Student: The target is a nucleotidyltransferase from an unclassified Planctomycetota bacterium: MGNTRKNRVSKIQKDIKAEPIVRKLQLHRRQIKKLGVKQLGLFGSAARGNMRKNSDVDVVVKFDKTTYRRYLSLKTLLEDILGRDVDLLTMPSVRGRLKEQVMKDYINVSTY

The starting binder is a nanobody: QVQLVESGGGLVQPGGSLRLSCVDSRSLILYYVVNWYRQAPGKERELVAALLDDVGLYYADSVKGRFTISRDNAKNTVYLQMRDLKPEDTAVYYCNLSLSRRRSIQPWGQGTQVTVSS

Structure prediction before any mutation:
């Protein structure tokens, strides 16, 4: 009843609050895939399920080949899909202490 | 509040070199895309270079082969190394981070003036 039950309830609550964002992104997977995205995930407050009404959505992406145009195009696309501002990081930039923070809350949206 | 400080500009003859610096005391420069823009009098601000994944992945056609963007993580600094400078490179140079639209609405810094003249 202790840690196992608490962990399940906490994870379920996080998944429920993040689900609208994840579902919106999954509905647009064809457009996202066209930009060379191999993996897309959420982290931060969006992944924890405690976003404020107007907070930014923290997203991490892995491209098959990273280019500036793909980065900008994806950022714009995600902001259009979500109707919210997006902070977009790439997987190679996620290292050191940032990697621990990102991976702690990470929710995989899609692998392509 | 994010605040970037540009420096390293000056007066230089055609063919000369300058290295511009972009410093952020809160270390956001280490993780986000860092952009260099320039604005000449009477012209719109244009993107000149961008640093993504610790490499320069974008250069404007007018500066390719002459400008190099790089990062020194120990100093929380991004550089724009400019070589073979031309009069048309004369402008105020600005740096920023590619943050969310709300965060990136922050005012531009003062920039750093680069003047290329004989």
């Amino acid at each position: 009843m202790g840690n196992t039950r608490k962990n399940r309830v906490s994870k379920i609550q996080k998944d429920i609050k993040a689900e609208p964002i994840v579902r919106k992104l999954q509905l647009h997977r064809r457009q996202i895939k066209k930009l060379g995205v191999k993996q897309l995930g959420l982290f931060g407050s969006a992944a924890r399920g405690n976003m404020r009404k107007n907070s930014d959505v923290d997203v991490v992406v892995k491209f098959d080949k990273t280019t500036y145009r793909r980065y900008l195009s994806l950022k714009t696309l995600l902001e259009d899909i979500l109707g919210r501002d997006v902070d977009l990081l790439t997987m190679p930039s996620v290292r050191g202490r940032l990697k621990e923070q990102v991976m702690k809350d990470y929710i995989n949206v899609s692998t392509y | 509040q994010v605040q970037l400080v540009e420096s390293g500009g000056g007066l230089v003859q055609p063919g000369g070199s300058l290295r511009l610096s972009c410093v952020d005391s809160r270390s956001l420069i280490l993780y986000y895309v860092v952009n260099w823009y320039r604005q000449a009098p009477g012209k719109e601000r244009e993107l000149v270079a961008a640093l993504l994944d610790d490499v320069g992945l974008y250069y404007a056609d007018s500066v390719k082969g002459r400008f190099t963007i790089s990062r020194d993580n120990a100093k929380n600094t991004v550089y724009l190394q400019m070589r073979d400078l031309k009069p048309e490179d004369t402008a105020v140079y600005y740096c920023n981070l590619s943050l969310s639209r709300r965060r990136s609405i922050q005012p531009w810094g003062q920039g750093t003036q680069v003047t290329v003249s004989s």

Where do they meet?

Tutor: All structures and binding changes here come from prediction, not from the lab. Numbering runs sequentially along each chain, with no antibody scheme. The binder's CDR1, CDR2 and nearby framework pack against target Y68 and Y71, on a helix, and L89, on a strand. Arginines in CDR3 pair with the target's acidic D56, E79, D85 and D87.

Student: The first round is A50Y/L57D/L99S. Binder A50 packs on target Y68, L57 on target T66, and L99's backbone hydrogen-bonds to target K75. What does this do to binding?

Tutor: It is predicted to weaken, so the start remains the baseline. No reliable pose emerges. Tyrosine may crowd Y68, but the edits cannot be judged separately.

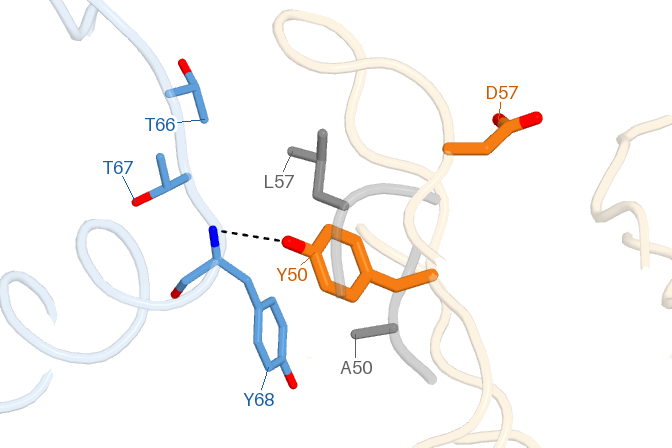
A50Y/L57D near target T66, T67 and Y68, with old side chains gray, new ones orange and target residues blue. Throughout, dashed lines are the polar contacts of just the one model drawn; some don't hold up in repeat predictions, and the text doesn't count them.

Student: Binder S104, in CDR3, has no steady target contact. Does S104R help or hurt?

Tutor: It is predicted to help, and joins the baseline. The arginine finds no steady partner either, though binder L52 now packs on target Y68. Extra positive charge might suit the acidic surface, but the contacts do not explain the gain.

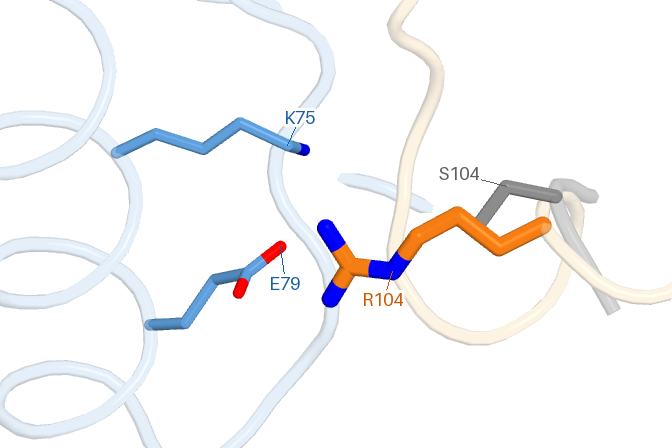
S104R with target K75 and E79.

Student: Next is I29S/L30R/S100G. In CDR1, I29 has no steady contact and L30 grazes target S93. Binder S100 hydrogen-bonds to target D56 and D87 and rests on D85. What is the expected outcome?

Tutor: Binding is likely much impaired relative to the baseline, with no dependable pose. Glycine gives up serine's hydroxyl and loosens the loop, but the CDR1 edits could equally be responsible.

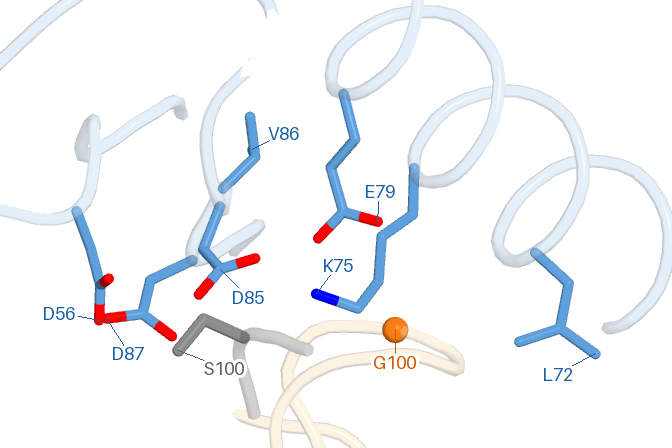
S100G overlaid on the baseline pose, near target D56, D85 and D87.

Student: Is I29S/S100G, leaving binder L30 alone, likely to reinforce the interaction?

Tutor: No, it likely undermines it severely, and the pose is again uncertain. So this loss does not require L30R.

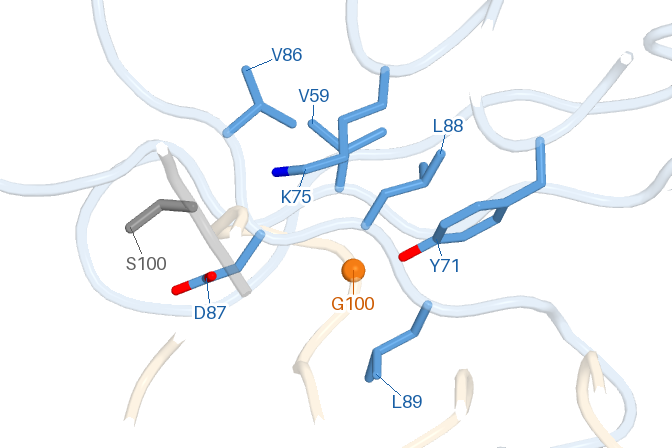
S100G overlaid on the baseline pose, near target K75, V86 and D87.

Student: Now Y31W/S100V/R102Y. Binder Y31 packs on target L98, S100 bonds to target D56 and D87, and R102 hydrogen-bonds to target N54 and D85 through the backbone. What happens to binding?

Tutor: It becomes much weaker in the prediction, without a credible pose. Greater bulk at 31 and lost polarity or charge beside the acidic patch are all plausible causes.

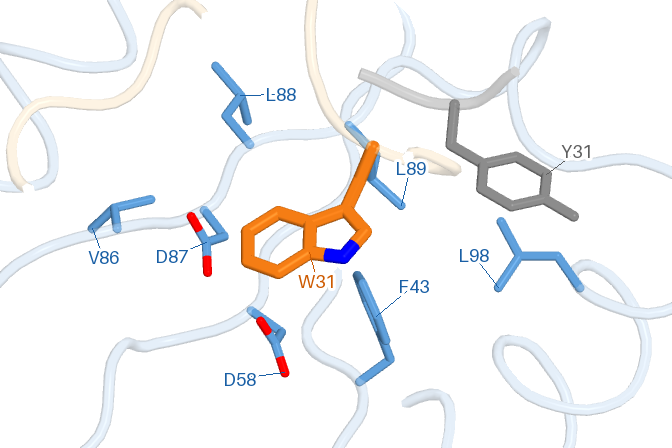
Y31W overlaid on the baseline pose, near target D87, L89 and L98.

Student: Binder G56, in CDR2, brushes target T66, and binder S98, in CDR3, packs on target Y71. Does G56S/S98L help or hurt?

Tutor: It helps in the model, and both edits are kept. Binder S56 packs on target T66, and binder L98 reaches target L72 as well as Y71. Leucine plausibly covers that hydrophobic helix face better than serine, though the pair shares the credit.

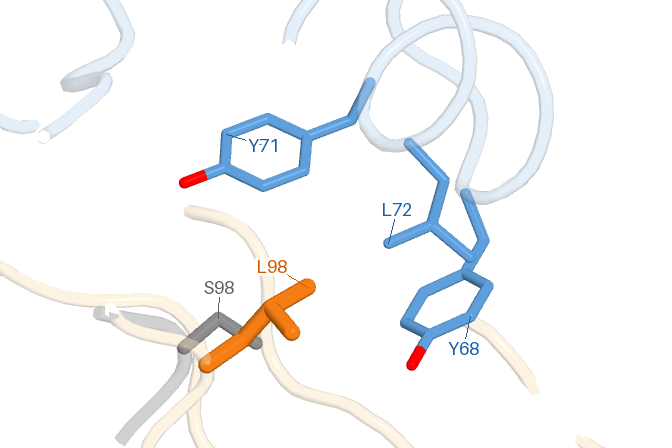
S98L with target Y68, Y71 and L72.

Student: Binder L30 now makes a backbone hydrogen bond to target R95. What should I expect from L30R alone?

Tutor: Binding is likely far poorer, so the baseline stands. R30 holds no steady contact, and binder N35 and L52 lose packing on target Y68. In this pose, arginine may sit too near the like charge of R95.

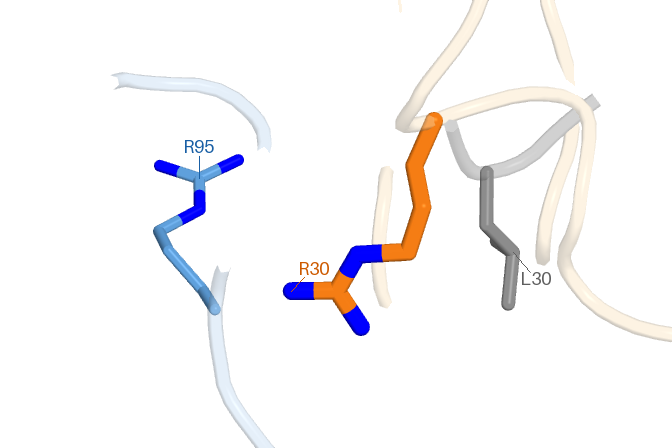
L30R with target R95.

Student: Then comes L30R/V55G/S100G. Binder L30 has that same bond, V55 in CDR2 skims target P92, and S100 contacts target D56, D85 and D87. Is the interaction likely reinforced?

Tutor: Yes, likely by a large margin, and this becomes the baseline. The pose shifts. R30 and G55 have no steady contacts and G100 has only faint ones, but binder V33 gains packing on target Y68, L52 on target Y71, and D53 bonds to target T90's backbone.

Perhaps the glycines let the loops settle differently. L30R and S100G both appeared in earlier losses, so context matters, and V55G is never tested alone.

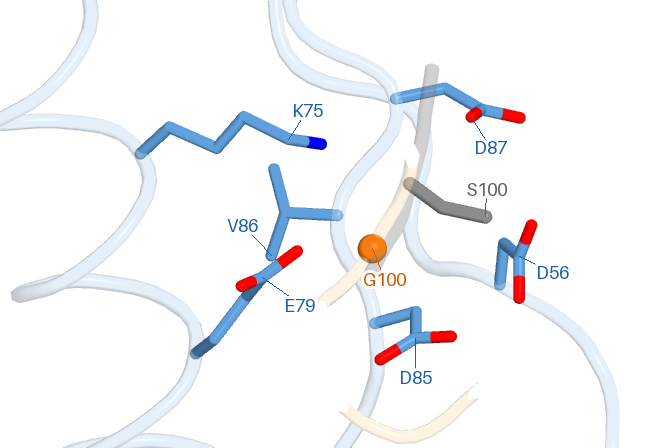
S100G with target D56, K75, E79, D85 and D87.

Student: Take Y31F/D53R/S56Y. Binder Y31 packs on target L98, D53 hydrogen-bonds to target T90 and S93, and S56 rests on target T66. How does binding change?

Tutor: It is predicted to fall sharply, and no trustworthy pose remains. Arginine cannot accept hydrogen bonds from those hydroxyls as aspartate can, and tyrosine may crowd T66, but neither cause is isolated.

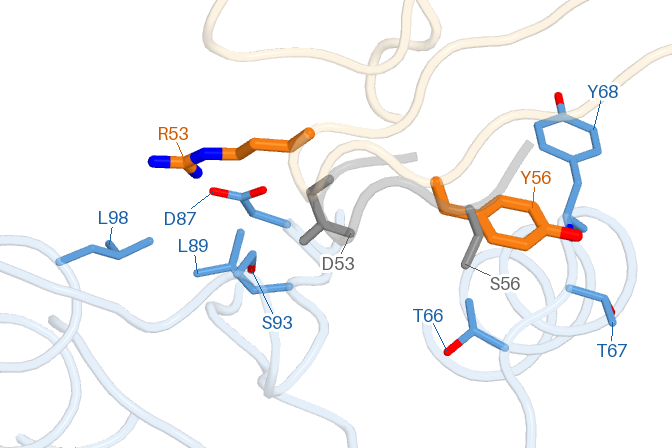
D53R and S56Y overlaid on the baseline pose, near target T66, L89 and S93.

Student: Neither binder L57 in CDR2 nor Q106 in CDR3 steadily touches the target now. Does L57T/Q106G help or hurt?

Tutor: It hurts badly in the prediction. The new residues make no steady contact either, yet the pose moves and binder R101 loses its salt bridges to target E79 and D80. The originals may support loop shape indirectly.

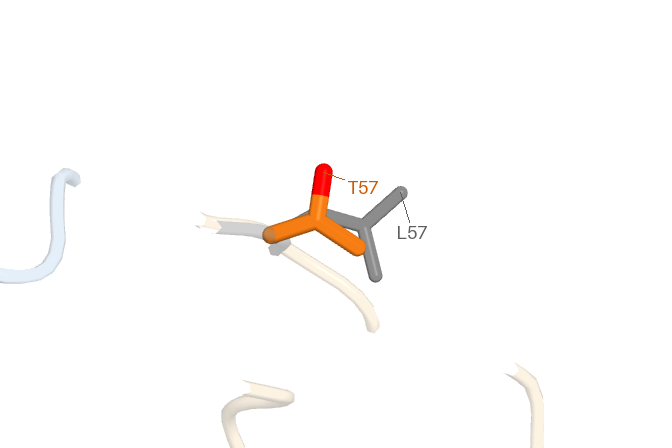
L57T, with no target residue close enough to draw.

Student: What is expected of I29S alone, given that binder I29 still has no steady contact?

Tutor: Binding is likely impaired, so the edit is dropped. Serine also stays off the target, while binder R101 loses target E79 and R102 loses target G83 and R84. The contacts do not show how a CDR1 edit disturbs CDR3.

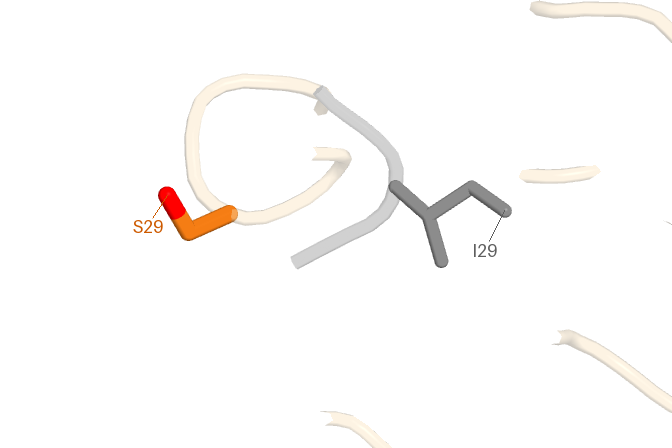
I29S, with the old binder overlaid on the new pose and no target residue nearby.

Student: With binder Y31 on target L98 and D53 bonded to target T90 and S93, is Y31F/D53W likely to reinforce the interaction?

Tutor: No, it is likely greatly undermined, with no convincing pose. Tryptophan may be too bulky for aspartate's polar niche. However, Y31F accompanies both D53R and D53W, so it could contribute.

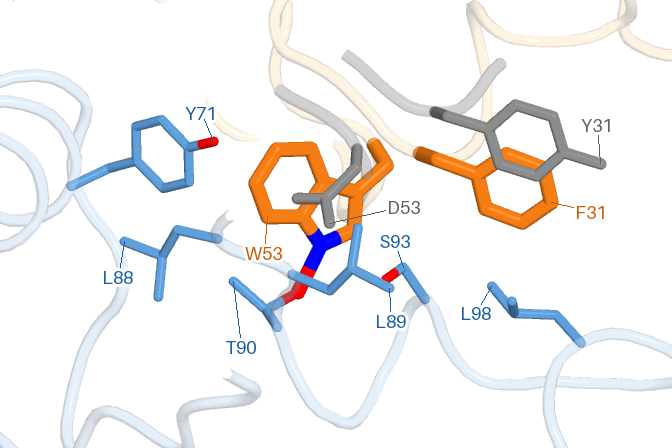
D53W and Y31F overlaid on the baseline pose, near target T90, S93 and L98.

Student: Now I29S/Y31N. Binder I29 is off the target, and Y31 packs on target L98. What is the consequence for binding?

Tutor: It is predicted to strengthen, and both edits enter the baseline. Neither new residue holds a contact, but binder R30 now forms a salt bridge with target D87 and packs on target L89 and L98. Since I29S alone lost ground on the same baseline, Y31N makes the difference here. Removing the ring probably makes room for R30.

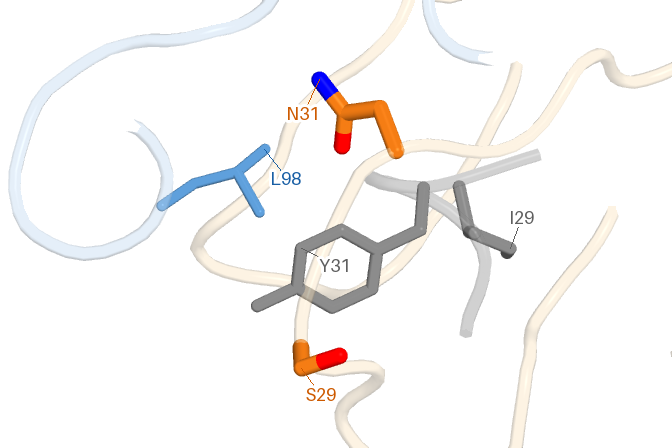
Y31N and I29S with target L98.

Student: Binder S56 packs on target T66, L99 grazes target K75, and I105 has no steady contact. Does S56A/L99I/I105Y help or hurt?

Tutor: It is predicted to hurt. A56 still packs on T66, while I99 and Y105 stay clear of the target. Binder R102 even gains a salt bridge to target D80, so the contacts leave this loss unexplained.

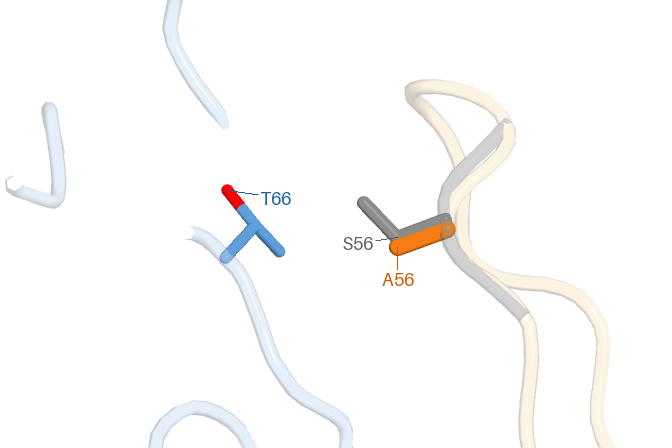
S56A with target T66.

Student: Consider R30S/Y58K/R101Q. Binder R30 pairs with target D87, Y58 packs on target Y68, and R101 pairs with target E79 and D80. What is the expected result?

Tutor: Binding is likely far below the baseline, and the pose is unresolved. Removing salt bridges and aromatic packing together probably costs too much, though their shares are unknown.

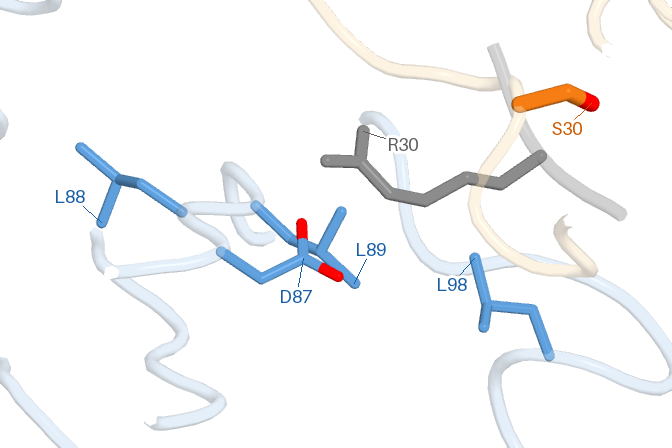
R30S overlaid near target D87, L89 and L98.

Student: In V33P/R101S/Q106N, binder V33 packs on target Y68 and Y71, R101 pairs with target E79 and D80, and Q106 has no steady contact. Is the interaction likely reinforced?

Tutor: No, it is likely much weakened. P33 keeps Y71 but loses Y68, and N106 remains off the target. S101 hydrogen-bonds to target D85 but, short and neutral, cannot replace the salt bridges. Either loss could matter.

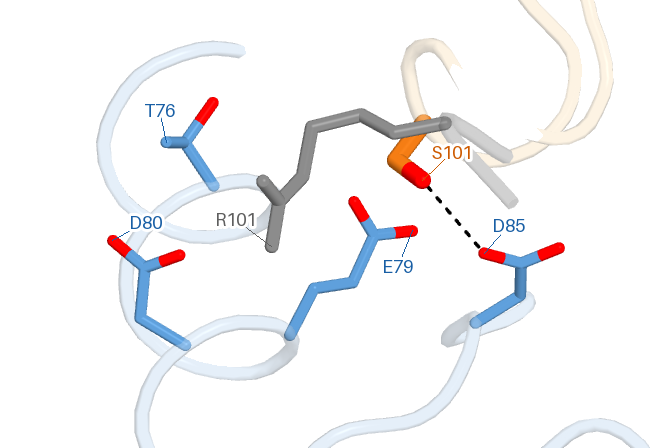
R101S with target E79, D80 and D85.

Student: And D53H/R102F? Binder D53 bonds to target T90 and S93, while R102 lies along target G83, R84 and D85. What happens to binding?

Tutor: It becomes far weaker in the model. H53 hydrogen-bonds to target Y71, L88 and S93, and F102 keeps the old contacts and adds target E79. But the bonds to T90 vanish, binder R30 loses target D87, and binder N35 loses its bond to target Y68. The new contacts apparently do not compensate.

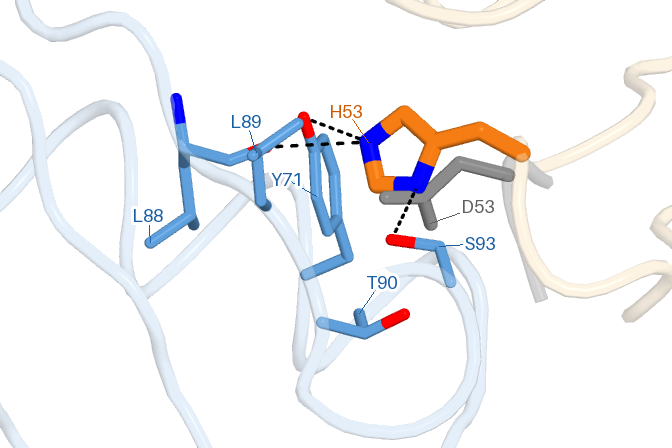
D53H with target Y71, L88, L89, T90 and S93.

Student: Which design is best overall?

Tutor: The one from round 13, carrying I29S/L30R/Y31N/V55G/G56S/S98L/S100G/S104R. It has a confidently modelled interface and is predicted to bind far better than the start: QVQLVESGGGLVQPGGSLRLSCVDSRSLSRNYVVNWYRQAPGKERELVAALLDDGSLYYADSVKGRFTISRDNAKNTVYLQMRDLKPEDTAVYYCNLLLGRRRRIQPWGQGTQVTVSS

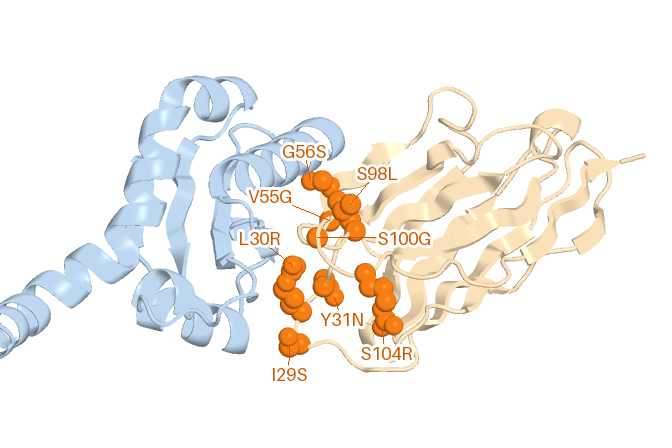
The final complex, target pale blue and binder pale orange, with changed side chains as orange spheres.

Student: So what does this target want from a binder?

Tutor: The predictions favor close packing around target Y68, Y71 and L72, supplied by binder V33, L47, A50, L52, Y58 and L98, with a hydrogen bond from N35. They favor small polar residues in CDR2: D53 against target T90 and S93, and D54 and S56 against target T66.

For the acidic surface they favor arginines: binder R30 for target D87, R101 for target E79 and D80, R102 along target D85, and R103 for target D56. R30 appears useful only in context, with glycines at binder 55 and 100 and a smaller residue at 31.

They disfavor designs that put bulk at binder 50 or 53, remove those arginines, or alter binder L57 and Q106, although that evidence comes from combined edits. Avoid judging an edit by its own contacts alone, because residues that never steadily touch this target can still change the predicted binding.